# Designing an antibody Fv against a VapC ribonuclease

The site on this VapC ribonuclease, from the DPANN group of archaea, mixes exposed isoleucines with lysines and glutamates across helices, strands and loops. A binder has to cover the greasy patches while leaving the neighbouring charges with either water or a polar partner.

Target sequence: MIYFDTNIFVYPHTGNDAVSGACIKLLEKAMSEEIKACTSIITWDEFQYALKKKFHDREKAVELSKDFLAMPNIIFLEANKEIIESAQKITEKYNIAPRDAIHAATAIINGIKEIISDDPDFDKITELKRIKI

Starting Fv: VH: QVHLQQSGAELMKPGASVKISCKATGYSLDDHAMEWVKQRPGHGLEWLGEILALINHTHYNEKFKGKATFTTDTSSNTAYMQLSSLTSEDSAVYYCSRLDTGKAFTYWGQGTSVTVSS VL: DIVMTQATPSIPVTPGESVSISCRSNKSVLGVDGESDLYWFLQRPGQSPRLLIFRASDRASGVPDRFSGSGSGTAFTLRISRVEAADVGIYFCLQDLELPLTFGAGTKLELK

Folding the sequences together gives this model.
Amino acid sequence: MIYFDTNIFVYPHTGNDAVSGACIKLLEKAMSEEIKACTSIITWDEFQYALKKKFHDREKAVELSKDFLAMPNIIFLEANKEIIESAQKITEKYNIAPRDAIHAATAIINGIKEIISDDPDFDKITELKRIKI
Amino acid sequence: QVHLQQSGAELMKPGASVKISCKATGYSLDDHAMEWVKQRPGHGLEWLGEILALINHTHYNEKFKGKATFTTDTSSNTAYMQLSSLTSEDSAVYYCSRLDTGKAFTYWGQGTSVTVSS
Amino acid sequence: DIVMTQATPSIPVTPGESVSISCRSNKSVLGVDGESDLYWFLQRPGQSPRLLIFRASDRASGVPDRFSGSGSGTAFTLRISRVEAADVGIYFCLQDLELPLTFGAGTKLELK
Repeated sequence: MIYFDTNIFVYPHTGNDAVSGACIKLLEKAMSEEIKACTSIITWDEFQYALKKKFHDREKAVELSKDFLAMPNIIFLEANKEIIESAQKITEKYNIAPRDAIHAATAIINGIKEIISDDPDFDKITELKRIKI
Repeated sequence: QVHLQQSGAELMKPGASVKISCKATGYSLDDHAMEWVKQRPGHGLEWLGEILALINHTHYNEKFKGKATFTTDTSSNTAYMQLSSLTSEDSAVYYCSRLDTGKAFTYWGQGTSVTVSS
Repeated sequence: DIVMTQATPSIPVTPGESVSISCRSNKSVLGVDGESDLYWFLQRPGQSPRLLIFRASDRASGVPDRFSGSGSGTAFTLRISRVEAADVGIYFCLQDLELPLTFGAGTKLELK
């Protein structure tokens, strides 16, 4: 099972380059169960915020968030106090932004070994293997 | 130099508990997950689980959940595994090993023999 | 769980021979990056396991080039050319793509 960073879901809507194309292919593979993919429930918050900022259109961002939540075969992992406490420890040790620390803690606590992300800050965390997009 | 030093052999009675230590030198336990592995003659190697000292989180192989308990003491840089309710099936050599991303189990302790007598 | 199968429990060998040890998984251990999360270990008598091969084909530091790994996905082979007496022991494959981490049952290499 592979953890998807928020930008894998965002880039298909905000870009038209090779990275956006790679994200579309990854999402297609995940939805078809060619690969097993998961993300955090907080990815919804980041996704909607990013699209609202891009389009300056709250209603469009809300509609796209419905499509995001309706994607088949994407596993949304819960956020709880244990994950937040772990994210705090990660932030203290690696000086990583809180949102990224929540993603890392969510993956680690759920036994996920791999994260797909273009954020090199995840390379600081020895329990995770970052796969570039 | 990375080194994992395990506690000595244990001769135990059925129903007892035993605690095995794994002292790490050359790195902080907070930097890597610690793996625990069981080896019985004729049964090969079995992964018992891992502990992530930084976040105080454990993953157990479901087969050994309730049998094995992992802890760490950061001040002594030592990992521990406790085995409870010992039976003859728990007679084995137990290893600690450090997880290295991309290379799995690069550093191993010397092993701790546990013998459960009748 | 991913089940790792080493179908051959023991291989008798004469020094100087080449030998192949097989490992199969019931599910692909191929990562999204195209690398297989497959490892080979040697355990000599009375010793801890030693990493030989990682990522199916990459030799660990200090491992002679007569050891080579191959395969992808679900089927893997460790080849030992010009077997030496020091190569005697049990060879294990391991997957670390997902929890629980799982080993093959081992293949014992022994002198004829």

All structures here are computed, and every reported change in binding is a model's prediction about the interface, with no measurement behind it. HC and LC mark the antibody's heavy and light chains, each numbered sequentially, and residues with neither label belong to the target. Each step mutates the incumbent, the best design up to that point.

At the start, CDR-H2 lies against the helical face around Ser86, Ile90, Ile108 and Ile109. CDR-L1 covers the strand residues Ile2, Glu114, Lys129 and Ile131, while CDR-H3 and CDR-L3 meet the target's loops.

## CDR-L1 and CDR-H2 on the strands and helices

Step 1 is LC G31S, and the modelled interface improves. Gly31 in CDR-L1 only grazes Glu114, whereas serine hydrogen-bonds to it, and neighbouring LC Val32 gains contact with Ile131. A small hydroxyl probably suits this spot because it gives the carboxylate a partner while taking little room. The mutant becomes the incumbent.

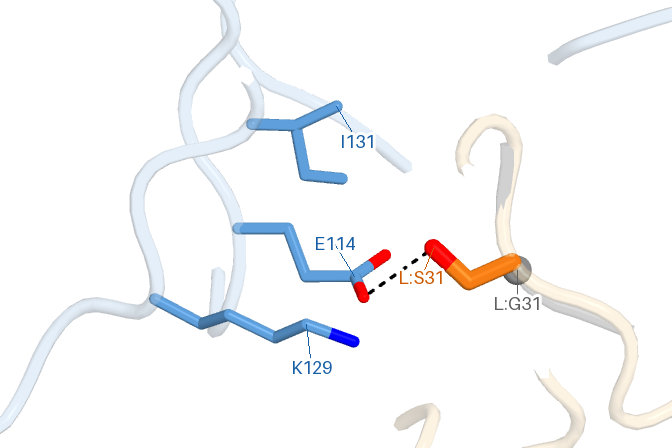
LC G31S near Glu114, Lys129 and Ile131, with the old side chain in gray, the new one in orange and target residues in blue. Only one of the repeated predictions is pictured each time, with dashes for its possible hydrogen bonds; the text goes by what most predictions agree on, which may be fewer bonds.

Step 2, LC V32I, leaves predicted binding about where it was. Valine already rests on Ile2, Ile35, Ile116 and Ile131, and isoleucine keeps these while reaching Leu26. The patch may be covered well enough that another methyl group adds little. Valine stays.

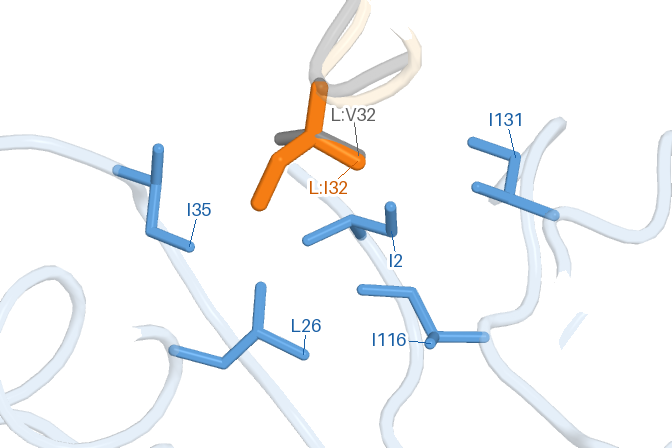
LC V32I among Ile2, Leu26, Ile35, Ile116 and Ile131.

In step 3, HC L52I + I55L is predicted to strengthen binding. Both CDR-H2 mutations move a branch point without changing size or polarity. Position 52 lies against Glu127 before and after, while Leu55 adds Ile108 to the existing contacts with Ser86 and Ile90. Elsewhere, HC Thr101 gains a hydrogen bond to the Glu127 backbone and LC Leu99 meets Lys113. A closer fit of shapes is a plausible cause, though this step alone cannot say which mutation supplies it. Both are carried forward.

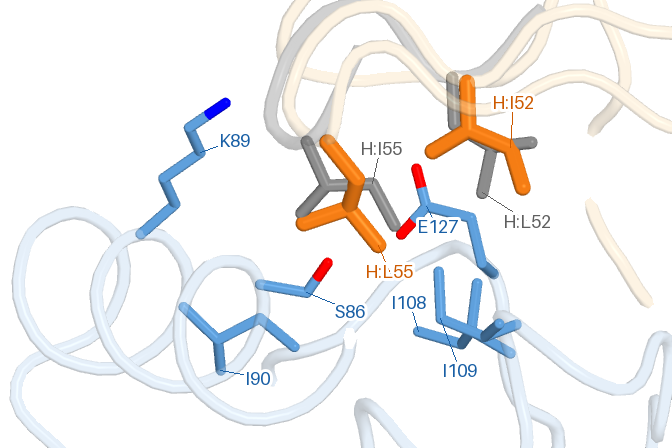
HC L52I + I55L with Ser86, Ile90, Ile108 and Glu127.

With LC D33R in step 4, the modelled interface deteriorates. Asp33 in CDR-L1 forms a salt bridge with Lys129 and leans on Ile131, and arginine keeps only the Ile131 contact. The hydrogen bonds from LC Ser31 to Glu114 and from HC Thr101 to the Glu127 backbone also go. Replacing the lysine's counter-ion with another positive charge is the likely cost, so the aspartate is retained.

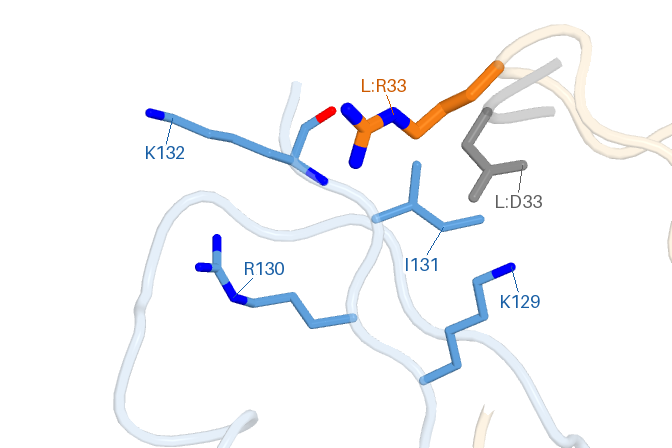
LC D33R beside Lys129, Arg130, Ile131 and Lys132.

## The polar contacts of both chains

Step 5 combines HC L55W + N56D + H59F with LC S31D and is predicted to weaken binding sharply. The model cannot place this Fv reliably, so only the old contacts offer clues. HC His59 hydrogen-bonds to the backbone of Ile108, Ile109 and Gly111, which a phenylalanine side chain cannot do. Tryptophan is much bulkier than the leucine on Ile90, and LC Asp31 would bring an acid to Glu114. HC Asn56 has only a marginal contact with Lys89. No one mutation can be blamed, and none is kept.

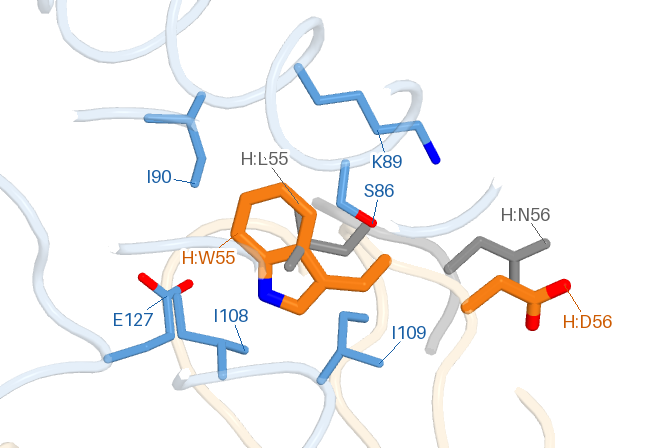
HC L55W + N56D with Ser86, Lys89, Ile90 and Ile108.

Step 6 makes HC H57M + T101Q and LC S31Y + L99T, and the modelled interface deteriorates severely. Again no trustworthy bound arrangement emerges. In the incumbent, HC His57 hydrogen-bonds to Glu82 and the Ile109 backbone, HC Thr101 to the backbone of Thr126 and Glu127, and LC Ser31 to Glu114, while LC Leu99 covers Gly111 and Lys113. Methionine lacks histidine's polar nitrogens, and the other replacements change reach or bulk. Disturbing so many anchors together may explain the result. The incumbent stands.

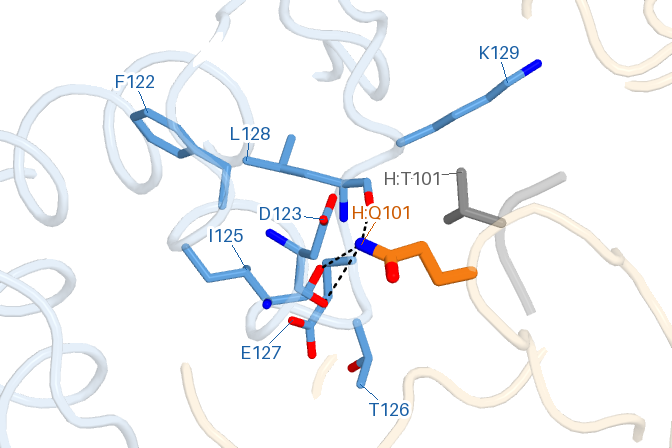
HC T101Q beside Thr126, Glu127, Leu128 and Lys129.

## HC position 55 and the CDR-H1 edge

Step 7, the reversion HC L55I, makes no appreciable difference to predicted binding. Isoleucine keeps Ser86 and Ile90 but loses Ile108. HC His59 also loses its packing against Gly111, and HC Thr101 its bond to the Glu127 backbone. Since the design tolerates all this, the gain in step 3 may owe more to HC L52I, although the contacts at position 52 do not show why. Leu55 remains.

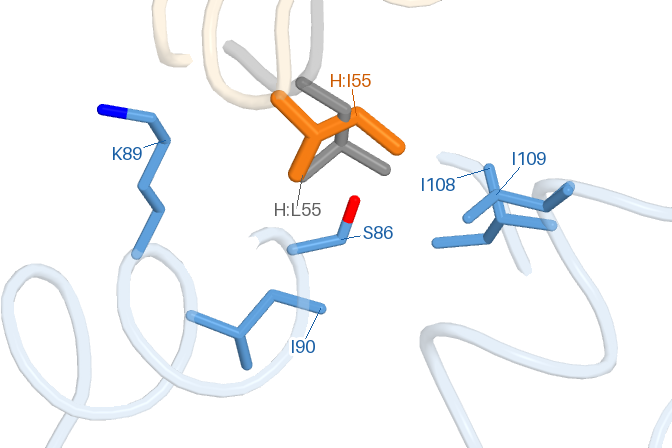
HC L55I against Ser86, Ile90 and Ile108.

For step 8, HC H32Y + L55H + T101F with LC D96F, the prediction is much weaker binding. His55 keeps leucine's contacts and hydrogen-bonds to Ser86. Phe101 spreads over Lys113 and the stretch from Thr126 to Lys129, but gives up threonine's backbone hydrogen bonds. Tyr32 holds Thr126 more loosely than histidine does, and LC Phe96 loses the aspartate's faint contact with Lys113. The bond from HC His59 to Ile108 and a salt bridge from LC Asp37 to Lys129 also disappear. Broader packing apparently fails to repay the lost polar contacts, and the set is dropped.

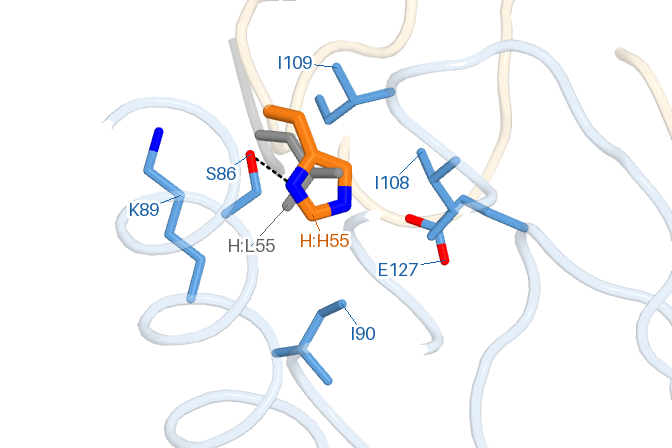
HC L55H with Ser86, Ile90, Ile108 and Glu127.

Step 9 pairs HC A33I with LC S31E, and the modelled interface holds roughly level. Alanine in CDR-H1 scarcely reaches Glu127, while isoleucine lies against both it and Lys113. Glu31 trades serine's hydrogen bond for packing on Glu114 and Ile131, bringing two negative charges together. Added packing may offset the poorer electrostatics, but neither mutation is tested alone. Neither is adopted.

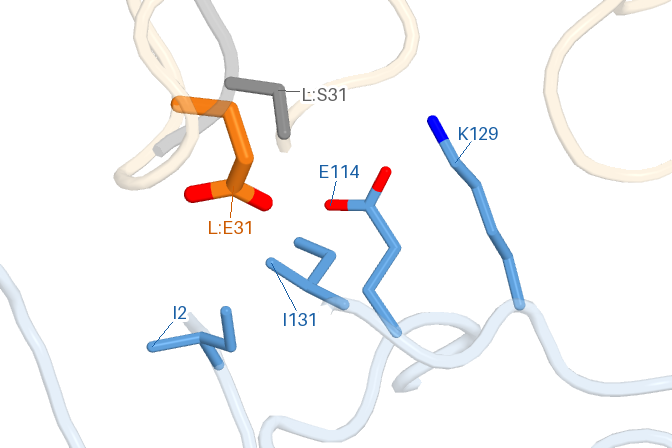
LC S31E near Glu114, Lys129 and Ile131.

## The light chain around Lys113 and Lys129

Step 10 introduces HC H32N with LC V32L + D37E + D58N, and the modelled interface improves. The mutated residues explain little of this. Asn32 only skims Thr126 and Glu127, and Leu32 keeps Ile2 and Ile35 but lets go of Ile116 and Ile131. Glu37, like the aspartate, pairs with Lys129 while sitting near Glu114. Position 58 in CDR-L2 makes no lasting contact in either form.

The gains are elsewhere: LC Ser31 adds a hydrogen bond to Lys129, and LC Asp96 forms a salt bridge with Lys113, which HC Glu50 gives up. HC Thr101 loses its bond to the Glu127 backbone. The benefit may come from rearranged partners around the lysines, and it belongs to the set as a whole. All four mutations enter the incumbent.

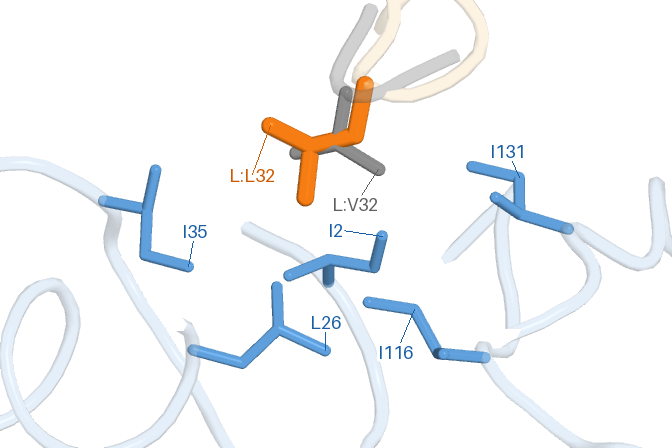
LC V32L among Ile2, Ile35, Ile116 and Ile131.

Step 11 restores two starting residues, LC S31G + E37D, and is predicted to weaken binding. Glycine cannot make serine's hydrogen bonds to Glu114 and Lys129, and the bridge from LC Asp96 to Lys113 also lapses. Asp37 keeps the same contacts as glutamate. Together with step 1, this points to the missing hydroxyl as a likely cause, though the shorter acid may contribute. Ser31 and Glu37 stay.

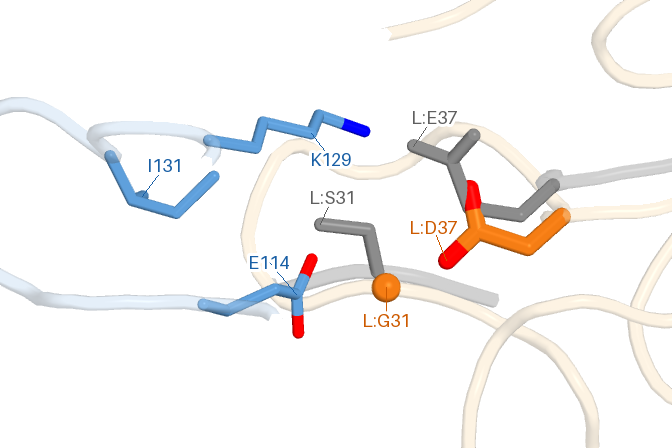
LC S31G + E37D with Glu114, Lys129 and Ile131.

## CDR-L3 and the helical face

Under step 12, HC N32Q + L55Y with LC L99Y + L101F, the modelled interface deteriorates greatly. Tyr55 extends leucine's contacts to Lys89 and hydrogen-bonds to Glu127. In CDR-L3, Tyr99 adds Lys113 to its Gly111 contact, and Phe101 stays on Lys113. Gln32 remains peripheral. However, HC His59 loses its Ile109 hydrogen bond and its Gly111 packing, and LC Asp96 loses its salt bridge. The rings may be displacing neighbours as they make contacts of their own. The incumbent is unchanged.

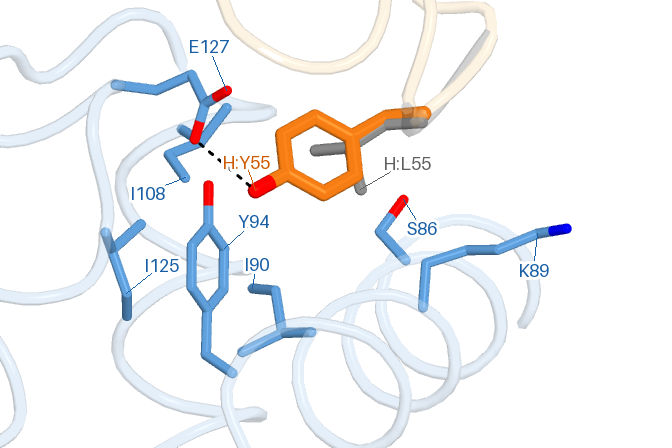
HC L55Y with Ser86, Lys89, Ile90, Ile108 and Glu127.

Step 13, LC S36N + L99F, is about neutral for predicted binding. Position 36 stays clear of the target with either residue. Phe99 reaches Lys113 as well as Gly111, while HC His59 loses its Ile109 bond and HC Thr101 its packing on Lys129. A ring at LC position 99 thus seems tolerable and may not be the main cause of the decline in step 12. The pair is not taken up.

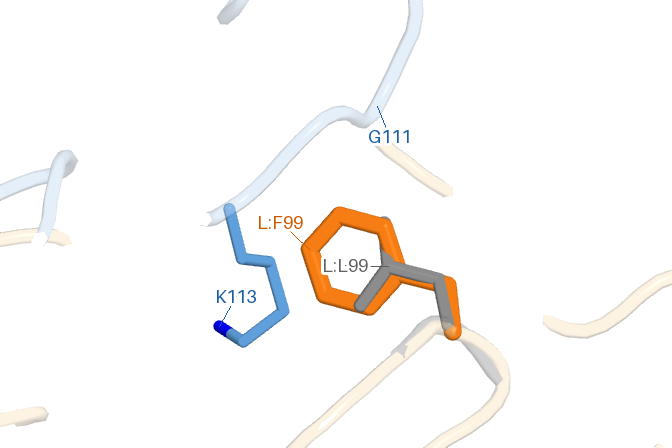
LC L99F beside Gly111 and Lys113.

In step 14, HC L54G + L55H with LC L97F + E98D is predicted to weaken binding substantially. Leu54 lies along Lys89 and Lys93, whose long side chains offer hydrocarbon surface, and glycine leaves almost none of that contact. His55 hydrogen-bonds to Ser86 and Glu127. LC Phe97 exchanges slight contacts with Lys113 and Glu114 for one with Met1, and Asp98 bonds to the Met1 backbone. Meanwhile HC Asp31 and His59 lose their bonds to the Thr126 and Ile108 backbones. The lost packing and shifted anchors probably outweigh the new bonds, and the mutations are discarded.

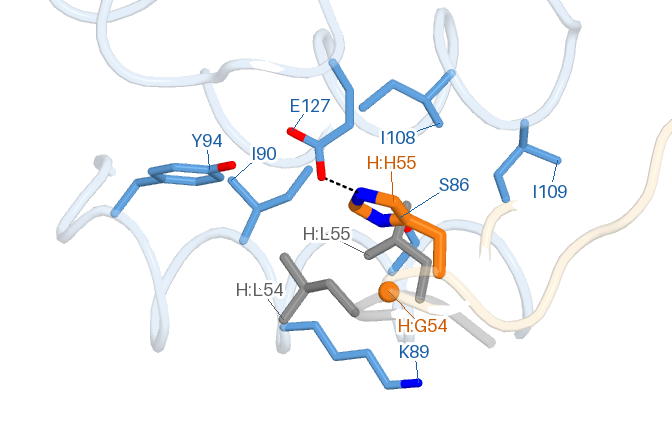
HC L54G + L55H with Ser86, Lys89, Ile90, Ile108 and Glu127.

## What this target wants from a binder

The best design is the incumbent from step 10, carrying HC H32N + L52I + I55L and LC G31S + V32L + D37E + D58N. Its interface is modelled with confidence, and it is predicted to bind far better than the starting Fv.

Final Fv: VH: QVHLQQSGAELMKPGASVKISCKATGYSLDDNAMEWVKQRPGHGLEWLGEIIALLNHTHYNEKFKGKATFTTDTSSNTAYMQLSSLTSEDSAVYYCSRLDTGKAFTYWGQGTSVTVSS VL: DIVMTQATPSIPVTPGESVSISCRSNKSVLSLDGESELYWFLQRPGQSPRLLIFRASNRASGVPDRFSGSGSGTAFTLRISRVEAADVGIYFCLQDLELPLTFGAGTKLELK

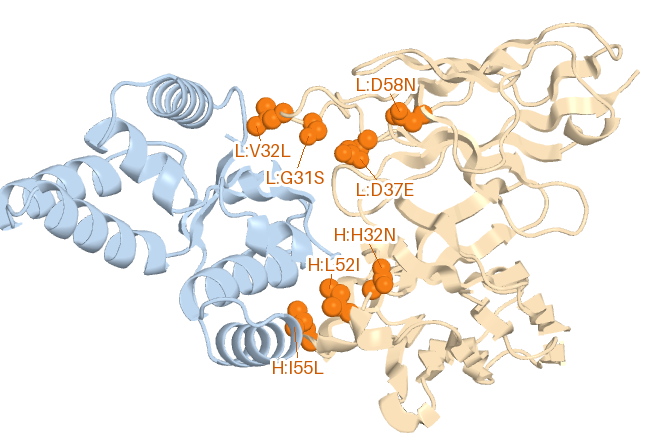
The whole final complex, with the target in pale blue, the binder in pale orange and side chains that differ from the start as orange spheres.

On the helical face, the predictions favor aliphatic side chains in CDR-H2: isoleucine at HC 52 by Glu127, leucine at 54 along Lys89 and Lys93, and leucine or isoleucine at 55 over Ile90. The favored designs also keep the hydrogen bonds from HC His57, His59 and Thr101 to the target's backbone, and the salt bridge from HC Asp31 to Lys93.

On the strands, they favor serine at LC 31 between Glu114 and Lys129, and a medium-sized aliphatic residue at LC 32 over Ile2 and Ile35. Acids at LC 33 and 37 pair with Lys129, and another at LC 96 pairs with Lys113.

The predictions argue most directly against a positive charge at LC 33 and glycine at LC 31. Rings at HC 55 and replacements of HC His57, His59 or Thr101 also call for caution: every design containing one fares far worse, though always alongside other mutations. Extra packing offers little predicted benefit here, particularly when it costs an existing hydrogen bond or salt bridge.